# Mutating a nanobody against a DUF982 protein

The surface covered by this nanobody was mostly helical, with exposed hydrophobic side chains set among charged ones. It belonged to a DUF982 domain-containing protein from Phyllobacterium zundukense.

Target sequence: MRNRPFPYVTIMTERVGRMHNVSSVEEAAEWLVMYWPRKHGEKLEAARRACLDCLEGTVTCTAARDAFIDAAKEADIYIRQQKV

Starting nanobody: QVQLQESGGGLVQAGGSLRLSCAASGRISHYLLVGWFRQAPGKEREFVAAILWLLGSTKYVDSVKGRFTISRDNSKNTVYLEMNSLKPEDTAVYYCGAGSLFGLYPYDASSYKYWGQGTQVTVSS

Here is the predicted structure of the unmutated complex.
Amino acid sequence: MRNRPFPYVTIMTERVGRMHNVSSVEEAAEWLVMYWPRKHGEKLEAARRACLDCLEGTVTCTAARDAFIDAAKEADIYIRQQKV
Amino acid sequence: QVQLQESGGGLVQAGGSLRLSCAASGRISHYLLVGWFRQAPGKEREFVAAILWLLGSTKYVDSVKGRFTISRDNSKNTVYLEMNSLKPEDTAVYYCGAGSLFGLYPYDASSYKYWGQGTQVTVSS
């Protein structure tokens, strides 16, 4: 499986005051499925789709990253992103 | 399409150990999520543990943390559940389930599309 890196996105973890930098489409997909808060929503589903589409080569890593950021904001865990 | 077959169940005394296996056949996606669930008589099927095939990331129900370990062997297309310090309340039929990345919550049985036939685990006091 190819690594699909992107400029990092910092999100809050379940532990208060702890943060994690997500910097690839594979890592984003893992977080969206395994570690996401139970705040289900439209942006979460869109981000899962965008990450799969990117891994299959039909969507850019930038599009997947943008969808991930939107999902993190929806879940109220977005902190910051790497400037590009 | 994925076919799943559980094995390794049996009768064990409290405090003992068992290792369950879930052999998968068919095409295994890197985004396959495999989970173990259990169902005692008269109860709903409950989440035990799950593993994301791609990265090996795991999730456990709190009651089994520190006692159970889920793992995978890519060369054998097999997921294991190593169960230690077994208690009578662990008695159940254990099922492995599989689903793709999408629409899944690891703890929710309705998210898993493929299931094995189950293997009985009985823990005597």

Numbering runs sequentially along each chain, without an antibody scheme. Every structure and binding outcome here came from computation, not measurement.

Initially, CDR1 touched target M1, M34, L52 and L55, CDR2 centred on target E30, and CDR3 lay over target V33, M34 and the stretch around R48. Each design was made from, and compared with, the best so far, called the incumbent.

## L32->F and F102->L

Engineered into the starting nanobody, L32->F and F102->L tightened predicted binding, giving a new incumbent. In CDR3, leucine lay against target R48, R49 and L52 just as phenylalanine had, while CDR1 position 32 made no stable contact before or after. The contacts did not explain the gain.

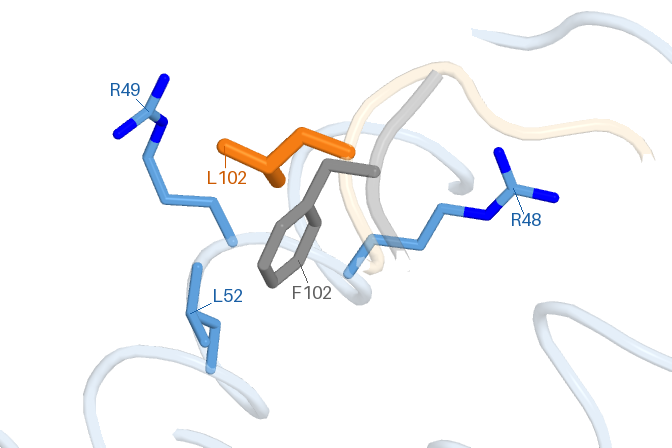
F102->L, with the old side chain in gray, the new one in orange, and target R48, R49 and L52 in blue. Each close-up shows one of several predicted models, with close polar atoms joined by dashes; the discussion ignores those that don't recur across predictions.

## L55->F, L101->Y and Y105->N

The variant with L55->F, L101->Y and Y105->N was predicted to bind less strongly. In the incumbent, CDR2's L55 rested on target E26, E27 and E30, CDR3's L101 on target A29, V33 and L52, and its Y105 on target K39. The variant could not be placed reliably, leaving the cause unclear.

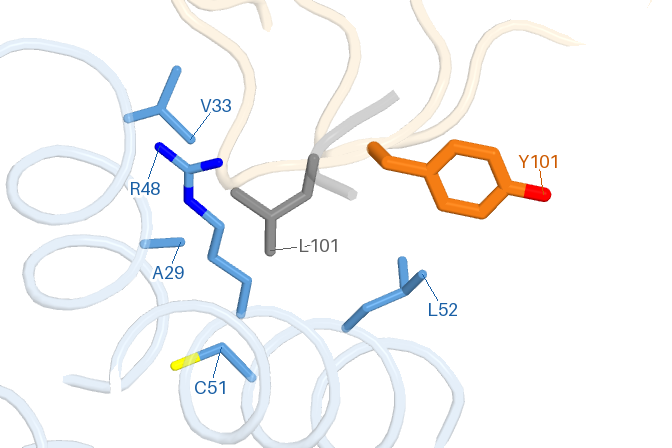
L101->Y, laid onto the earlier pose, with target A29, V33 and L52.

## L52->N and L104->D

L52->N and L104->D greatly weakened modelled binding. CDR2's L52 had covered target E30 and M34, and CDR3's L104 had made a backbone hydrogen bond to target R48. No dependable pose emerged, though trading two leucines for polar residues may have cost hydrophobic burial.

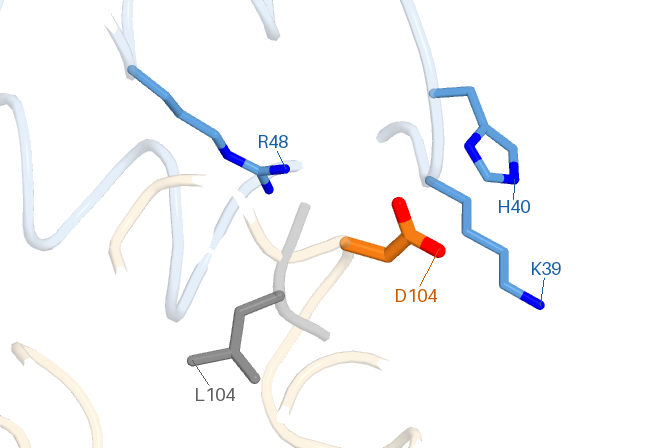
L104->D with target K39, H40 and R48.

## L52->T

The model suggested that L52->T left affinity far higher than before, and this design became the incumbent. Threonine kept leucine's contacts with target E30 and M34 and added a hydrogen bond to E30, while binder T58 gained a backbone hydrogen bond to target Y35. A hydroxyl paired with a methyl probably suited this spot between a carboxylate and a methionine.

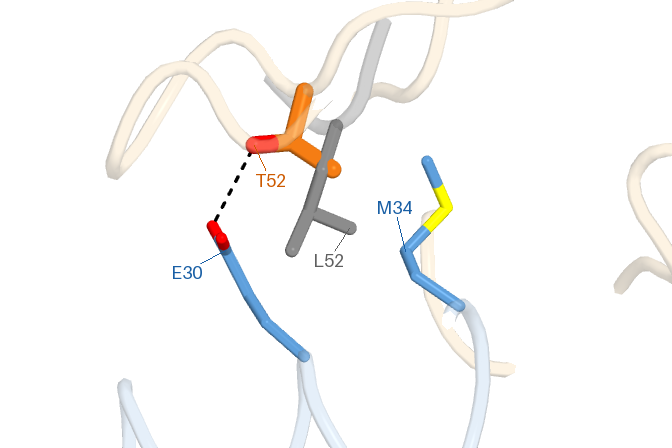
L52->T with target E30 and M34.

## L102->G

Introduced into the incumbent, L102->G loosened predicted binding. This CDR3 leucine had nestled against target A29, R48, C51 and L52, with a backbone hydrogen bond to R48. Glycine only grazed R48 and L52, presumably leaving a hydrophobic patch uncovered.

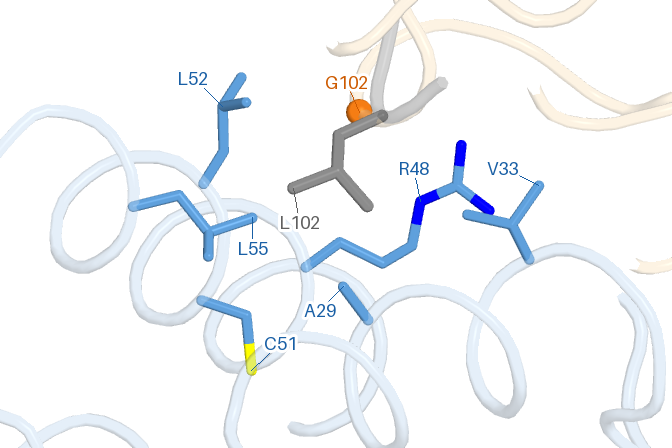
L102->G with target A29, R48, C51 and L52.

## G56->H and L101->V

The variant with G56->H and L101->V was expected to bind less strongly. CDR2 position 56 only brushed target E30 either way. Valine kept leucine's contact with target V33 and added packing and a backbone hydrogen bond with target R48, so the contacts did not account for the loss.

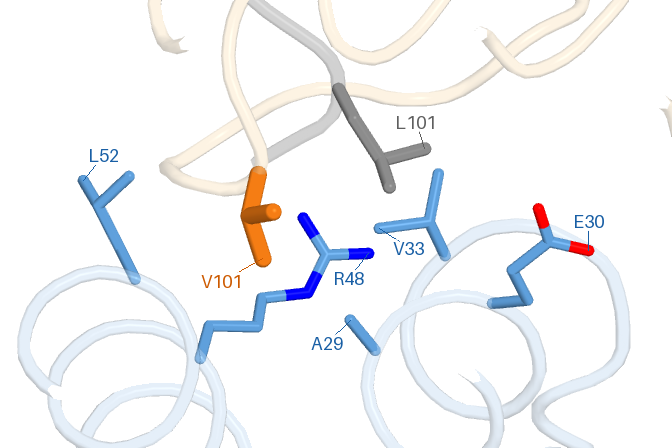
L101->V with target V33, R48 and L52.

## L33->S and L101->P

L33->S and L101->P weakened computed binding. CDR1's L33 had leaned on target M34, which serine hardly reached, and binder position 101 shifted from target V33 to L52. Either less cover for the methionine or a stiffened CDR3 could have been responsible.

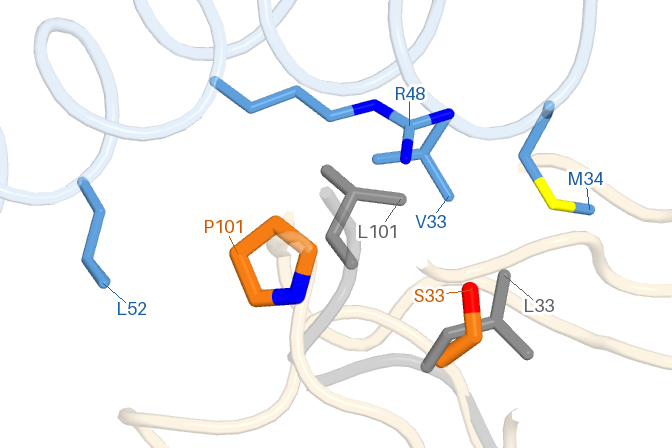
L101->P and L33->S, with the old binder laid onto the new pose, beside target V33, M34 and L52.

## Y31->I

The model suggested that Y31->I left affinity about where it was, and the incumbent stayed. Isoleucine gave up the CDR1 tyrosine's contact with target L55, and binder T58 lost its bond to target Y35. Binder L54 now reached target L55, perhaps compensating.

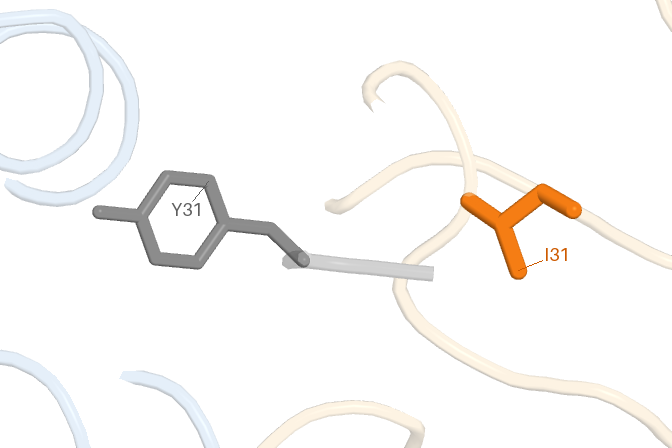
Y31->I, with the old binder laid onto the new pose and no target residue near enough to draw.

## S57->W and L101->R

Built into the incumbent, S57->W and L101->R sharply loosened predicted binding, with no trustworthy pose. CDR2's S57 had hydrogen-bonded to target E30 and touched Y35, while binder L101 had rested on target V33. Tryptophan removed the hydroxyl and arginine brought charge to a nonpolar contact, both plausible costs.

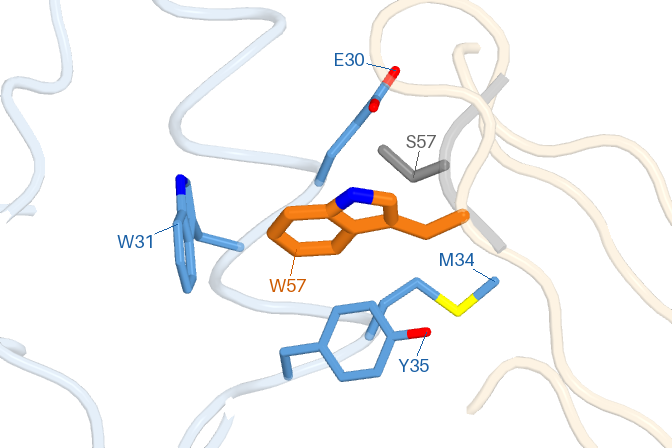
S57->W with target E30, W31, M34 and Y35.

## A50->V, K59->Y and L104->R

The variant with A50->V, K59->Y and L104->R was predicted to bind less strongly. Arginine kept the backbone bond to target R48 and added a salt bridge to target E45, and valine pressed on target M34. However, tyrosine lost lysine's hydrogen bond to the M34 backbone, binder L33 left M34, and backbone bonds to target E30 and Y35 disappeared. These losses apparently outweighed the gains.

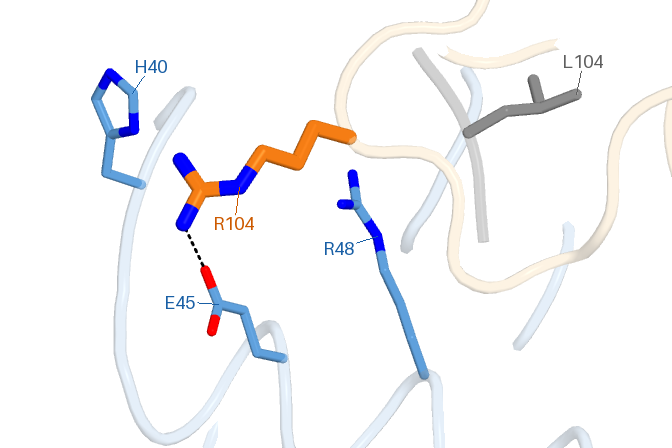
L104->R, with the old binder laid onto the new pose, beside target H40, E45 and R48.

## H30->A, L55->Y and G103->T

H30->A, L55->Y and G103->T left modelled binding essentially unchanged and were not kept. Tyrosine reproduced leucine's contacts with target E26, E27 and E30, alanine reached target M1, and threonine remained peripheral. Binder K59 let go of target M34, possibly offsetting contacts gained elsewhere.

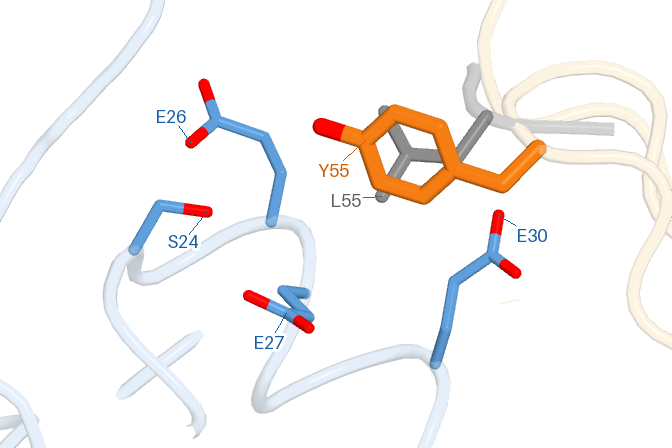
L55->Y with target E26, E27 and E30.

## H30->Q and A50->L

The model suggested that H30->Q and A50->L left affinity roughly level, so the incumbent stood. CDR1 position 30 had no lasting contact either way. Leucine met target M34 more fully than alanine had, but binder L33 lost that contact, and binder S57 and T58 lost theirs with target Y35, seemingly an even trade.

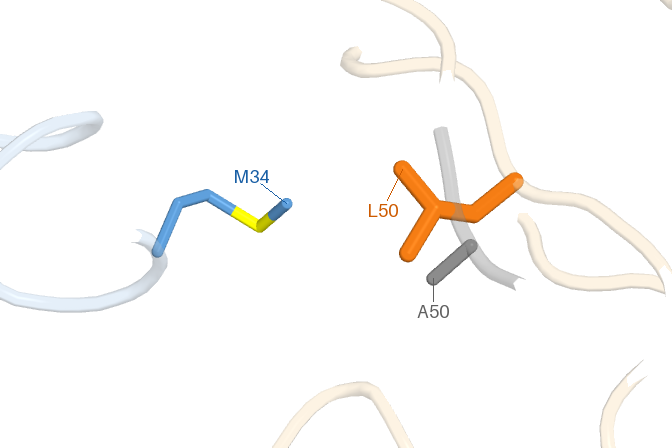
A50->L with target M34.

## T52->S and Y105->H

Engineered into the incumbent, T52->S and Y105->H loosened predicted binding. Serine kept the hydrogen bond to target E30 but lost threonine's packing against E30 and M34, hinting that the methyl mattered. Histidine also gave up tyrosine's hydrogen bond to target E45 and packing against R48, and binder K59 left target M34, so neither mutation could be blamed alone.

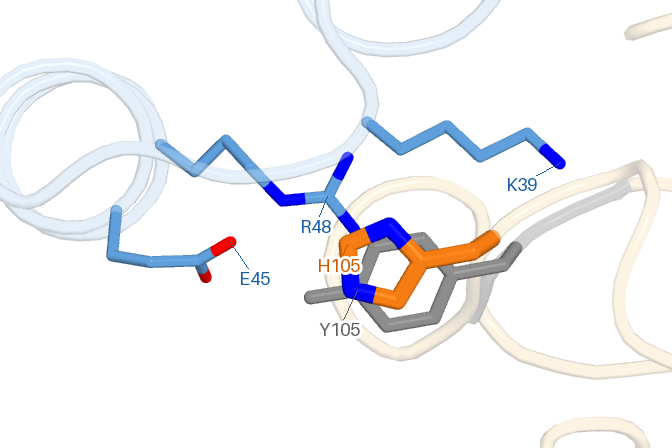
Y105->H with target K39, E45 and R48.

## G56->R, T58->W and L104->R

The variant with G56->R, T58->W and L104->R was expected to bind far less strongly and had no reliable placement. Binder G56 had skimmed target E30, while binder T58 and L104 had made backbone hydrogen bonds to target Y35 and R48, respectively. The added bulk may have distorted CDR2.

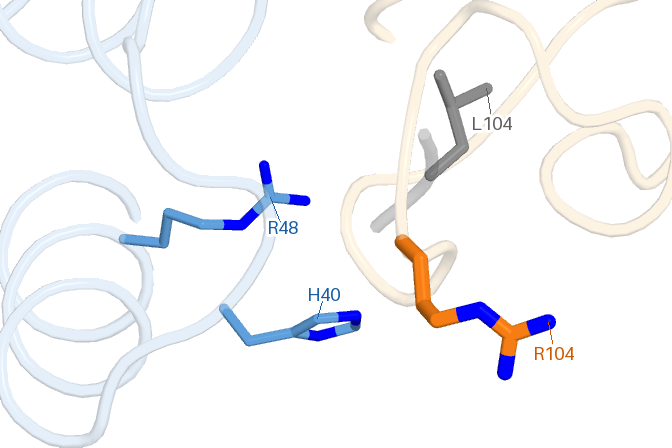
L104->R, laid onto the earlier pose, with target H40 and R48.

## L55->G and G56->V

L55->G and G56->V weakened computed binding. Glycine kept the backbone hydrogen bond to target E30 but lost leucine's packing against target E26, E27 and E30. Valine added little, and binder T58 lost its bond to target Y35. The glutamates' carbon stems probably offered useful surface to a large side chain.

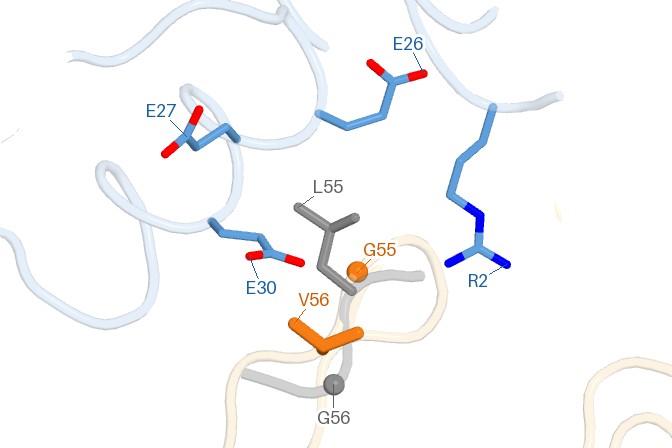
L55->G and G56->V with target E26, E27 and E30.

## T52->G

The model suggested that T52->G left affinity far lower than before. Glycine scarcely reached target E30 and M34, losing both threonine's hydrogen bond and its packing. A new backbone bond from binder L54 to target E30 was evidently no substitute.

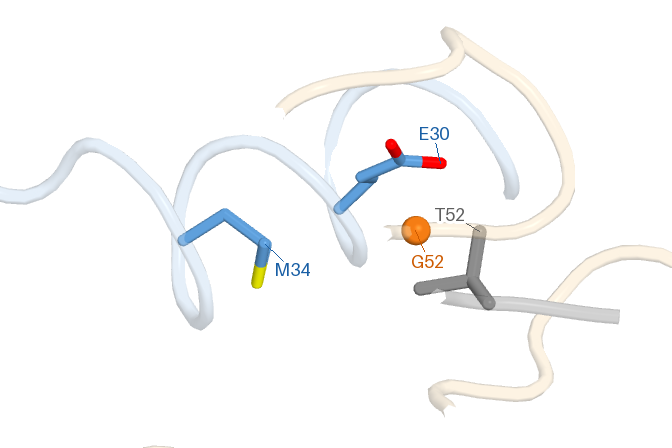
T52->G with target E30 and M34.

## A50->F

Placed in the incumbent, A50->F greatly loosened predicted binding and left the pose uncertain. The CDR2 alanine had only brushed target M34. Since leucine had been tolerated here, the larger, rigid ring may have exceeded the available room.

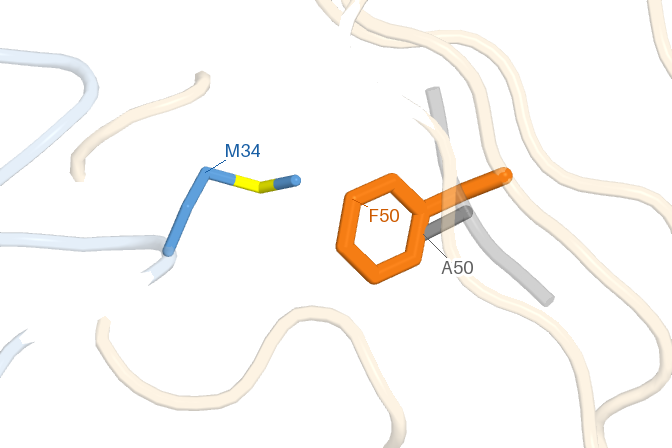
A50->F with target M34.

## W53->R, T58->S and Y105->D

The variant with W53->R, T58->S and Y105->D was predicted to bind more strongly and became the incumbent. In CDR3, aspartate exchanged tyrosine's contacts with target E45 and R48 for a salt bridge to target K39. In CDR2, arginine just reached target M1 and serine lost the backbone bond to target Y35, while binder L54, S57 and K59 gained packing against target L55, M34 and Y35, respectively. The charge pair may have helped, but no design isolated it.

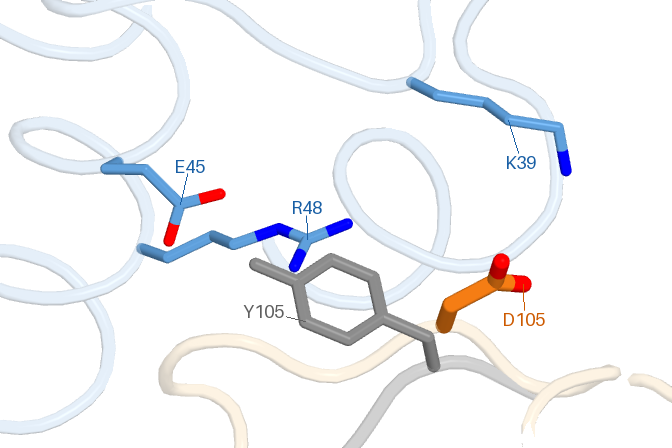
Y105->D with target K39, E45 and R48.

## F32->L, G56->D and G103->Y

F32->L, G56->D and G103->Y severely weakened modelled binding, and no credible pose remained. In the incumbent, binder F32 had settled against target A29, E30 and V33, while the two glycines skirted target E30, E45 and R48. Loss of the ring, repulsion between aspartate and target E30, or crowding by tyrosine could each have contributed.

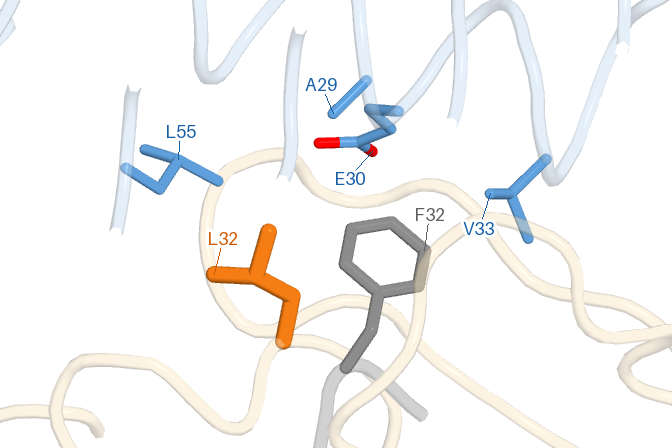
F32->L with target A29, E30, V33 and L55.

## The resulting nanobody

The best design carried L32->F, L52->T, W53->R, T58->S, F102->L and Y105->D. It was predicted to bind far more strongly than the start, through a confidently modelled interface.

Final sequence: QVQLQESGGGLVQAGGSLRLSCAASGRISHYFLVGWFRQAPGKEREFVAAITRLLGSSKYVDSVKGRFTISRDNSKNTVYLEMNSLKPEDTAVYYCGAGSLLGLDPYDASSYKYWGQGTQVTVSS

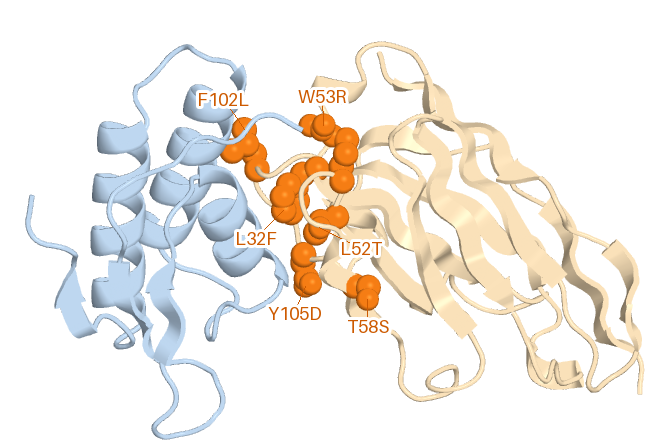
The final complex, with the target in pale blue, the binder in pale orange and the mutated side chains as orange spheres.

## What this target wants from a binder

The predictions favored a CDR2 fitted closely around target E30 and M34. Threonine at binder position 52 had the clearest support, supplying both a hydrogen bond and packing. Binder S57 also bonded to E30, binder L33 and K59 held M34, and a large side chain at binder position 55, leucine or tyrosine, covered the target's glutamates.

Over target A29, V33, R48 and L52, the predictions favored hydrophobic residues: binder F32 and leucines at 101, 102 and 104, although only 102 was tested alone. An aspartate at binder position 105 complemented target K39.

The clearest things to avoid in the binder were glycine at 52 or 102 and phenylalanine at 50. Every design that replaced binder G56, L101 or L104 also lost predicted affinity, always alongside other mutations, so the predictions more tentatively favored leaving those three as they were.